Editing a Helical Minibinder Against an HPr Family Protein

The target was an HPr family phosphocarrier protein from Planctomycetota, or possibly one domain of it: MSGMGIHRAVATVRNLRGLHMRPLGLIAKKALSFSCDIHVVRGVNRVDAKSLFDLLTLGAEAGVQLSVEASGTDADGAVLQLVALIESDFEALESPVRAV

The starting binder had 66 residues: NPSSSSSKKEELRKRIKRLEKITEEAEKDIEEAKREGSDDAEELLEEYERAFKQLEEELKRAQKQA

Predicted structure:
């Protein structure tokens, strides 16, 4: 029964520029789509995944390992989707540059 | 065994340096978003500005304690 516990998984930052404002904005927006409580942990620092300001204070550079923790009804899906997003290549996900 | 006052000053200085770096990088990210002008960048820009203001306030608070 997964509904009573904290769901937790580790993500490694793969984006070469790290998790700067734009990646973290996308992560916070995704986190807000879930009703559960979601936190991101780096070492001793545990922050609210739904707050862009909180996420920024982590200073997560390329290669950093983060733990995603969620509790609540949709926690399983939240952890899976946020780990996938954190590990993505945000350079490829950014809006295409209109060179014209 | 360092005094707690001395240790707090050192941790505060480290926090100020981290906040300064994060704030500078955030300012550059906002400038990039404004230049890009894409629908996605515009959608997120309001949240970026809000977070940047919070970073500035936190930096000022930390500097005031130093």
């Amino acid at each position: 029964m997964s509904g009573m516990g904290i769901h937790r998984a580790v993500a490694t930052v793969r984006n070469l520029r790290g998790l700067h404002m734009r990646p973290l904005g996308l992560i916070a927006k995704k986190a807000l789509s879930f009703s559960c409580d979601i936190h991101v942990v780096r070492g001793v620092n545990r922050v609210d995944a739904k707050s862009l300001f909180d996420l920024l204070t982590l200073g997560a550079e390329a290669g950093v390992q983060l733990s995603v923790e969620a509790s609540g009804t949709d926690a399983d899906g939240a952890v899976l989707q946020l780990v996938a997003l954190i590990e993505s290549d945000f350079e490829a996900l950014e809006s295409p540059v209109r060179a014209v | 065994n360092p005094s707690s006052s001395s240790s707090k000053k050192e941790e505060l200085r480290k926090r100020i340096k981290r906040l300064e770096k994060i704030t500078e990088e955030a300012e550059k990210d906002i400038e990039e978003a404004k230049r890009e002008g894409s629908d996605d960048a515009e959608e997120l820009l309001e949240e970026y500005e809000r977070a940047f203001k919070q970073l500035e306030e936190e930096l000022k608070r930390a500097q005031k304690q130093a």

The binder laid two helices across a largely helical site. There the target presented the hydrophobic side chains of M21, L52, F53 and L56, along with the positively charged R17, R22 and K29. All structures and effects on binding described here were computed, and none was tested by experiment. Each round edited the parent sequence, meaning the best design so far, and was judged against it.

Round 1 changed S to H at position 38, a loop residue with no steady target contact, and Y to T at position 48, where the second helix lay against target M21, R22 and L52. The variant was predicted to weaken binding greatly. It yielded no reliable model of the complex, perhaps because threonine is too short to cover the surface that tyrosine did.

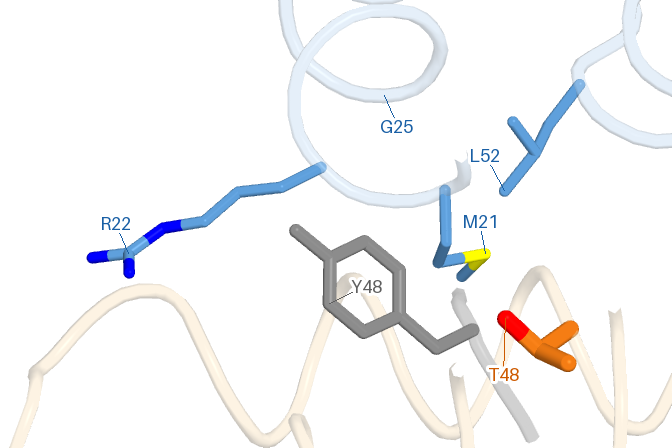
Y to T at position 48 near target M21, R22 and L52, with the old side chain gray, the new one orange and target residues blue. Dashes in these pictures mark polar contacts in a single prediction; a bond that most other predictions lack is treated as absent in the text.

Round 2 changed A to V at position 26, which rested on target M21 from the first helix, and E to Q at position 47, which grazed target L52 from the second. This pair scored far below the parent sequence, and its placement was uncertain. Valine may have crowded a spot suited to alanine, though the two edits cannot be separated.

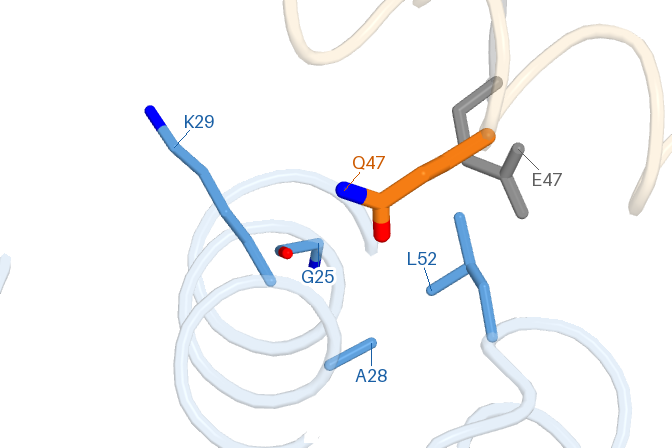
E to Q at position 47, with target A28, K29 and L52.

Round 3 made four edits: D to S at position 29, E to V at 32, L to I at 44 and Y to E at 48. Binder D29 and E32 had formed salt bridges with target R17, and D29 also hydrogen-bonded to target H20 and the M21 backbone. Binder L44 had brushed target G25, L26 and K29, beside the patch covered by Y48. The calculation strongly disfavored the set and gave no dependable pose. Removing polar contacts while putting a charge against hydrophobic surface was probably too much.

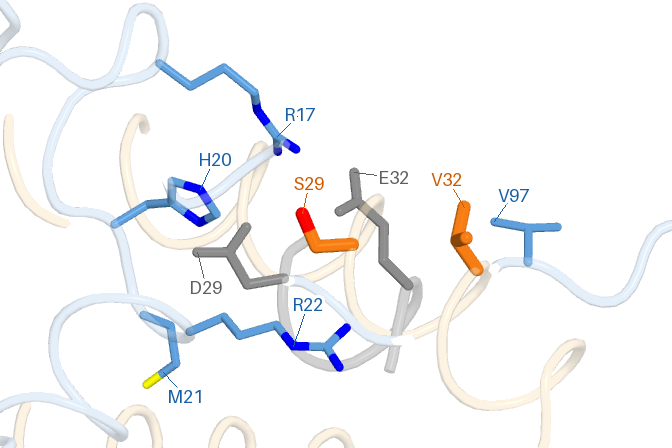
D to S at position 29 and E to V at 32, overlaid on the earlier pose, with target R17, H20 and M21.

Round 4 changed E to Y at position 32, the partner of target R17, and L to R at position 55, which lay on target F53 and L56. The result was expected to be a much weaker binder. No convincing complex emerged, and a charged arginine on that hydrophobic patch is one plausible cause.

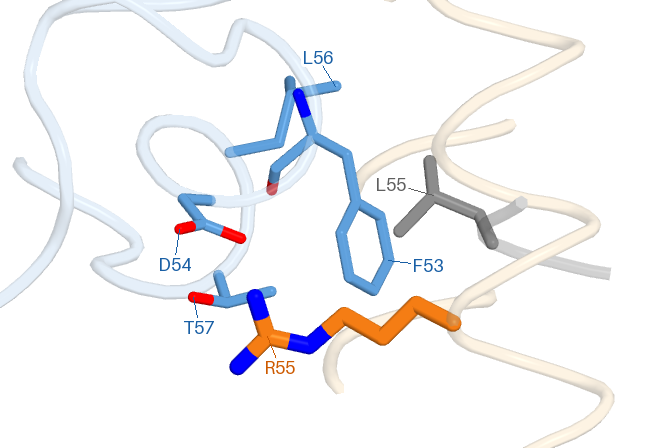
L to R at position 55, overlaid on the earlier pose, with target F53 and L56.

Round 5 changed D to Y at position 29, D to E at 40, E to D at 43 and E to L at 47. Binder D29 held its polar network with target R17, H20 and M21, while D40 had no lasting contact. Binder E43 paired with target K29, and E47 only skimmed target L52. The variant came out ahead in the prediction and became the parent sequence.

The new Y29 hydrogen-bonded to target H20 and leaned on M21. Binder E40 reached target R22 and L26, D43 kept the salt bridge to target K29, and L47 settled against that same lysine. Added nonpolar contact may have outweighed the lost salt bridges to target R17, but no single edit can take the credit.

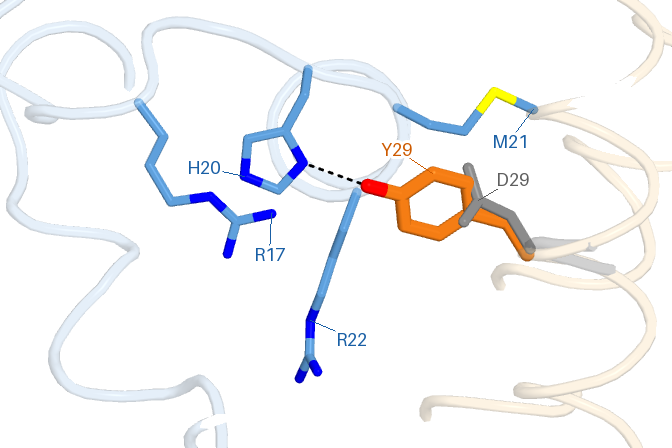
D to Y at position 29, with the old binder overlaid on the new pose, near target R17, H20, M21 and R22.

Round 6 changed E to R at position 40, which had paired with target R22, and L to A at position 44, which had covered target G25 and L26. The variant scored far below the parent sequence and could not be placed with confidence. Arginine might have repelled target R22, and alanine might have left a gap.

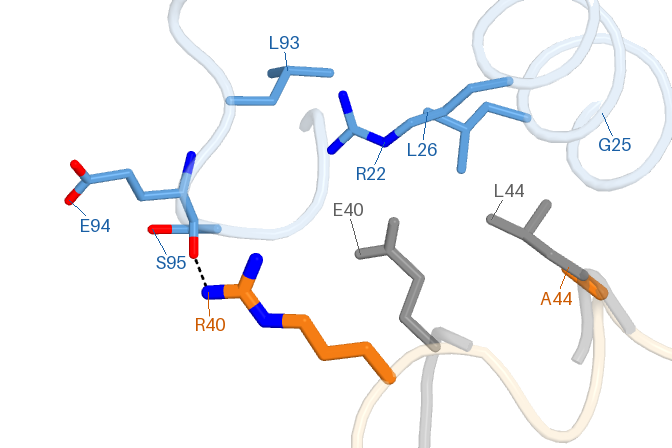
E to R at position 40 and L to A at 44, with target R22, G25 and L26.

Round 7 changed E to M at position 40, Y to Q at 48, L to M at 55 and E to I at 58. Binder E40 had touched target R22 and L26, Y48 had spanned target M21 and L52, and both L55 and E58 had met target F53. These edits were predicted to weaken binding sharply. The model offered no trustworthy contacts, although the loss of the ring at position 48 was again a suspect.

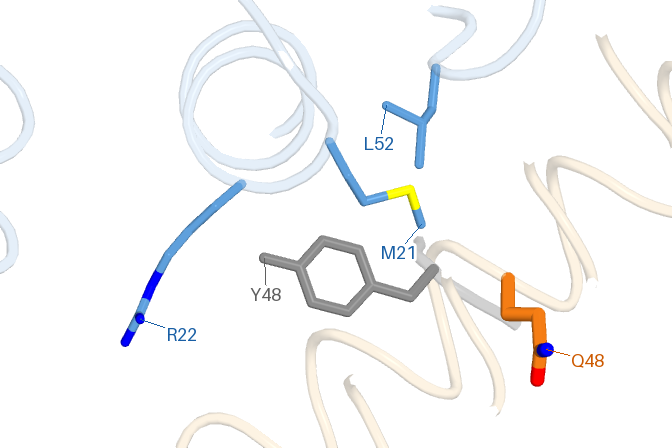
Y to Q at position 48, with target M21, R22 and L52.

Round 8 changed E to K at position 40, next to target R22, and A to D at position 51, which sat against target L52 and F53. The variant fell far behind in the prediction, with no well-defined pose. Burying aspartate against hydrophobic side chains is costly, and lysine beside arginine may have added to the penalty.

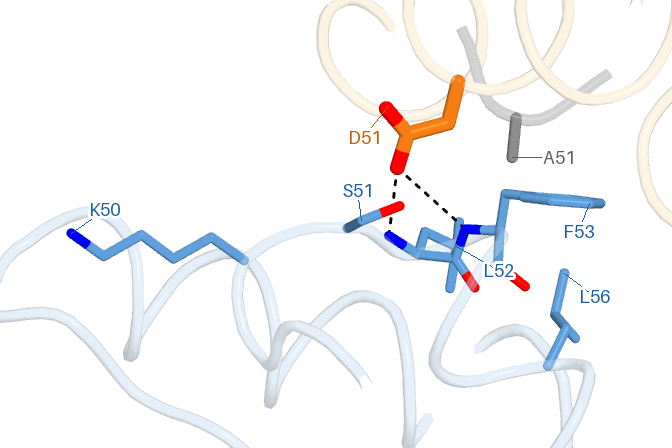
A to D at position 51, with target S51, L52 and F53.

Round 9 changed I to F at position 22, Y to I at 29, D to F at 43 and L to Y at 55. The old residues had contacted, in order, target L56, H20 and M21, K29, and F53. The calculation heavily disfavored the variant. Its binding mode was unresolved, so crowding by the three new aromatic rings remains a guess.

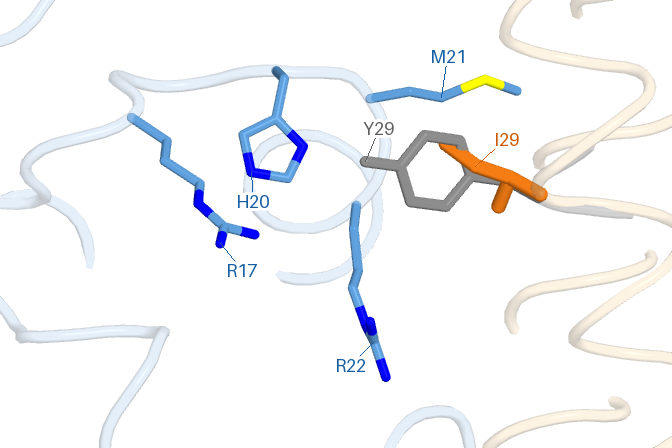
Y to I at position 29, with target H20, M21 and R22.

Round 10 changed A to R at position 26, which touched target M21, and Q to S at position 54, which touched target F53. This was expected to be a weaker binder. Serine still reached target F53, but arginine made no steady contact, and a renewed salt bridge from binder E36 to target R22 did not rescue the design. Together with round 2, this suggested that position 26 suits a small residue.

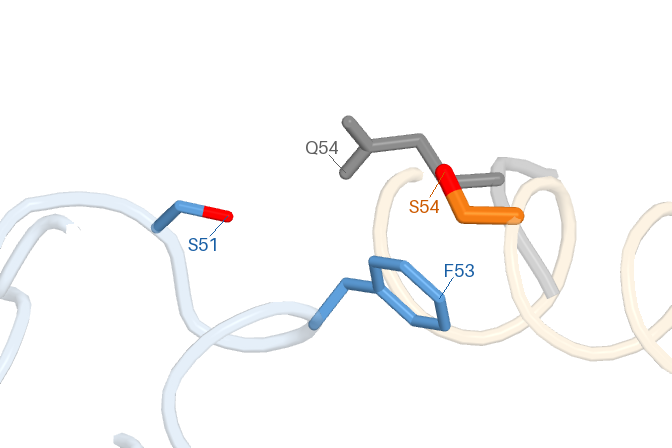
Q to S at position 54, with target S51 and F53.

Round 11 changed I to N at position 22, which lay on target L56, and E to K at position 32, which by then had no regular partner. The pair was predicted to strengthen binding and was carried forward. The new K32 formed a salt bridge with target E94, whereas N22 only brushed target M21 and L56. The charge pair is the more obvious explanation, although neither edit was tried alone.

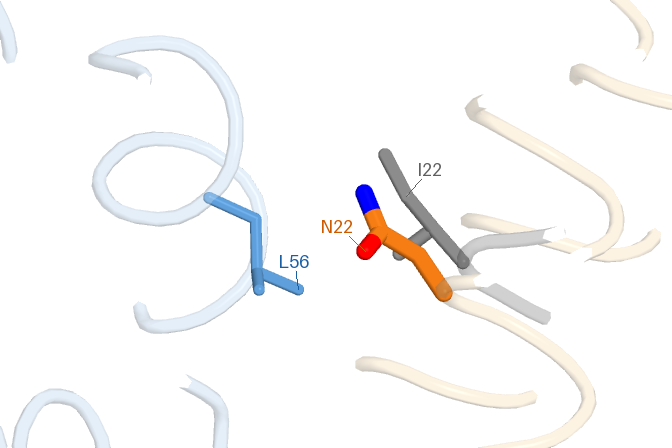
I to N at position 22, with target L56.

Round 12 changed K to E at position 8, which had no steady target contact, and E to S at position 36, which now rested on target V97. The variant scored about level with the parent sequence and was not kept. Neither new residue engaged the target, suggesting that the glutamate's contact with target V97 had contributed little.

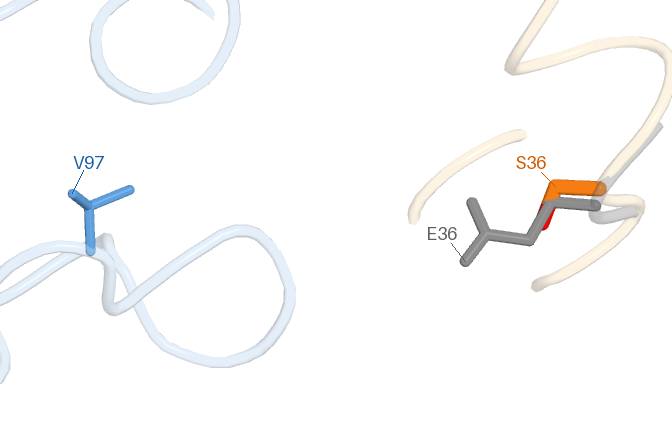
E to S at position 36, with target V97.

Round 13 changed K to E at position 32, D to G at 43, Q to E at 54 and E to F at 58. Binder K32 and D43 had paired with target E94 and K29, respectively, while Q54 and E58 had bordered target F53. The variant came out far behind in the prediction. Both salt bridges vanished, as did the one from binder E40 to target R22, although positions 54 and 58 still touched target F53. Lost charge pairing may have mattered, and glycine may also have destabilized the helix.

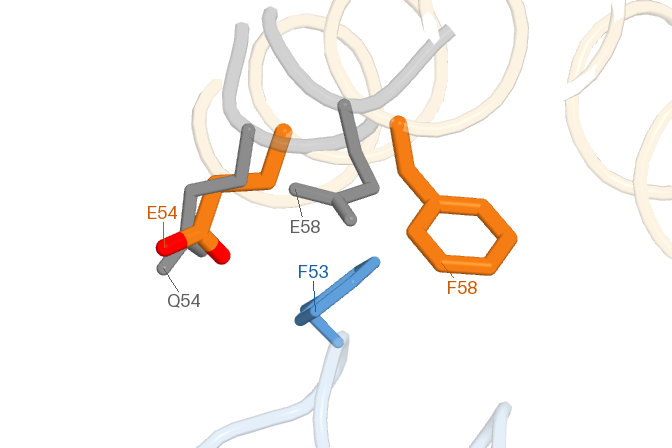
Q to E at position 54 and E to F at 58, with target F53.

Round 14 changed E to I at position 36, beside target V97, and L to I at position 47, beside target K29. The calculation favored this variant, which became the parent sequence. Binder I36 met target V100, and I47 nestled among target A28, K29, L32 and L52. The salt bridges from binder E40 and D43 disappeared, so better hydrophobic fit was the likelier source of the gain.

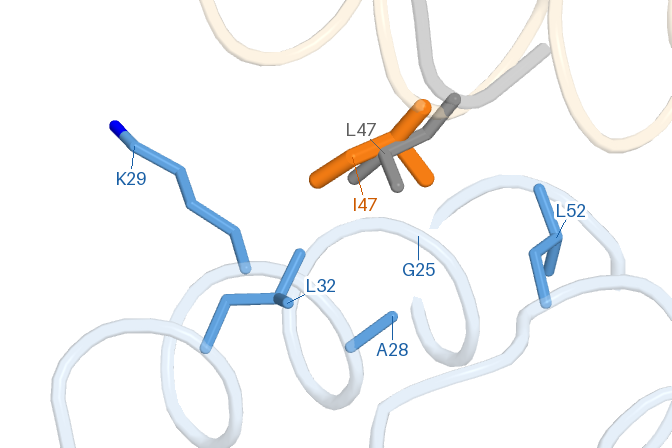
L to I at position 47, with target A28, K29, L32 and L52.

Round 15 changed Y to Q at position 29, which now lay across target M21 and R22, and D to F at position 43, which touched target K29. The pair was predicted to weaken binding. Phenylalanine kept the contact with target K29, while glutamine retained target M21 but lost R22. The broad tyrosine ring may have covered that surface better.

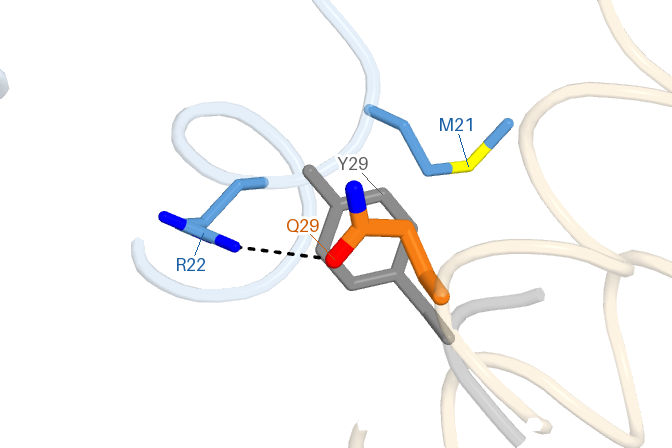
Y to Q at position 29, with target M21 and R22.

Round 16 changed E to R at position 42, which had no steady target contact, and Y to I at position 48, between target M21 and L52. The variant scored below the parent sequence. Isoleucine kept both partners, R42 found none, and the salt bridges from binder E40 and D43 returned. The contacts alone do not explain the decline, but it matched the earlier losses whenever Y48 was replaced.

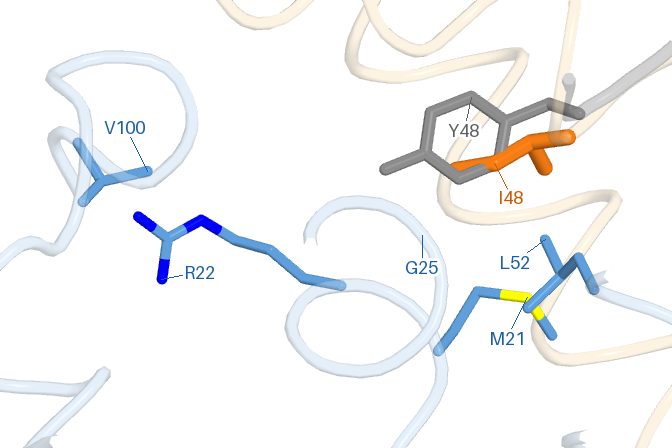
Y to I at position 48, with target M21, R22 and L52.

Round 17 changed L to F at position 44, I to V at 47, L to T at 55 and E to Q at 58. Binder L44 had touched target L26 and K29, I47 had reached target A28, K29, L32 and L52, and the other two had met target F53. The result was expected to be a far weaker binder. Valine retained only target L52, and new contacts with target P96 and V97 did not compensate. The shorter side chain at position 47 probably contributed, though the other edits may have too.

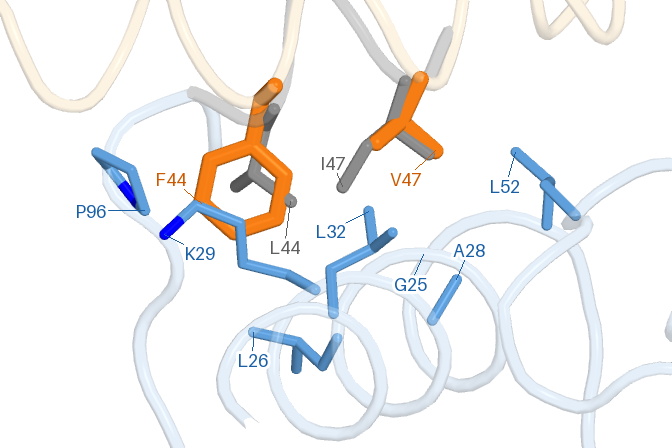
I to V at position 47 and L to F at 44, with target L26, A28, K29, L32, L52 and P96.

The best design was therefore that of round 14, which also carried the edits of rounds 5 and 11. It had a confidently modeled interface and was predicted to bind far better than the starting binder.

Its sequence was: NPSSSSSKKEELRKRIKRLEKNTEEAEKYIEKAKRIGSDEAEDLLEIYERAFKQLEEELKRAQKQA

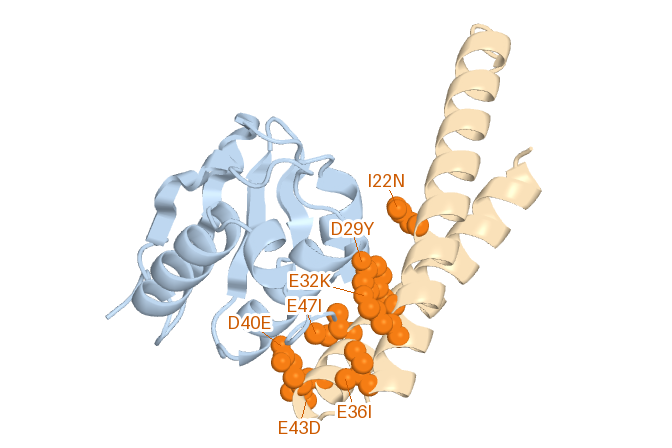
The final complex, with the target pale blue, the binder pale orange and side chains that differ from the start shown as orange spheres.

For this target, the predictions favor close nonpolar packing along both binder helices. They favor tyrosines at positions 29 and 48 against target M21, a small residue at 26 beside the same methionine, and alanine at 51 against target L52. Isoleucine at 47 best filled the space among target A28, K29, L32 and L52. Leucines at 44 and 55 covered target L26 and F53, respectively, with binder Q54 and E58 also bordering F53. At the edges, binder N22 met target L56, D43 met target K29, and K32 and I36 met target V100. Salt bridges came and went, and the best design retained none.

The calculations argue against replacing either tyrosine, enlarging position 26, shortening position 47, or placing a charge at 51 or 55 or a positive residue at 40. Because edits always came in groups, each of these preferences is an inference.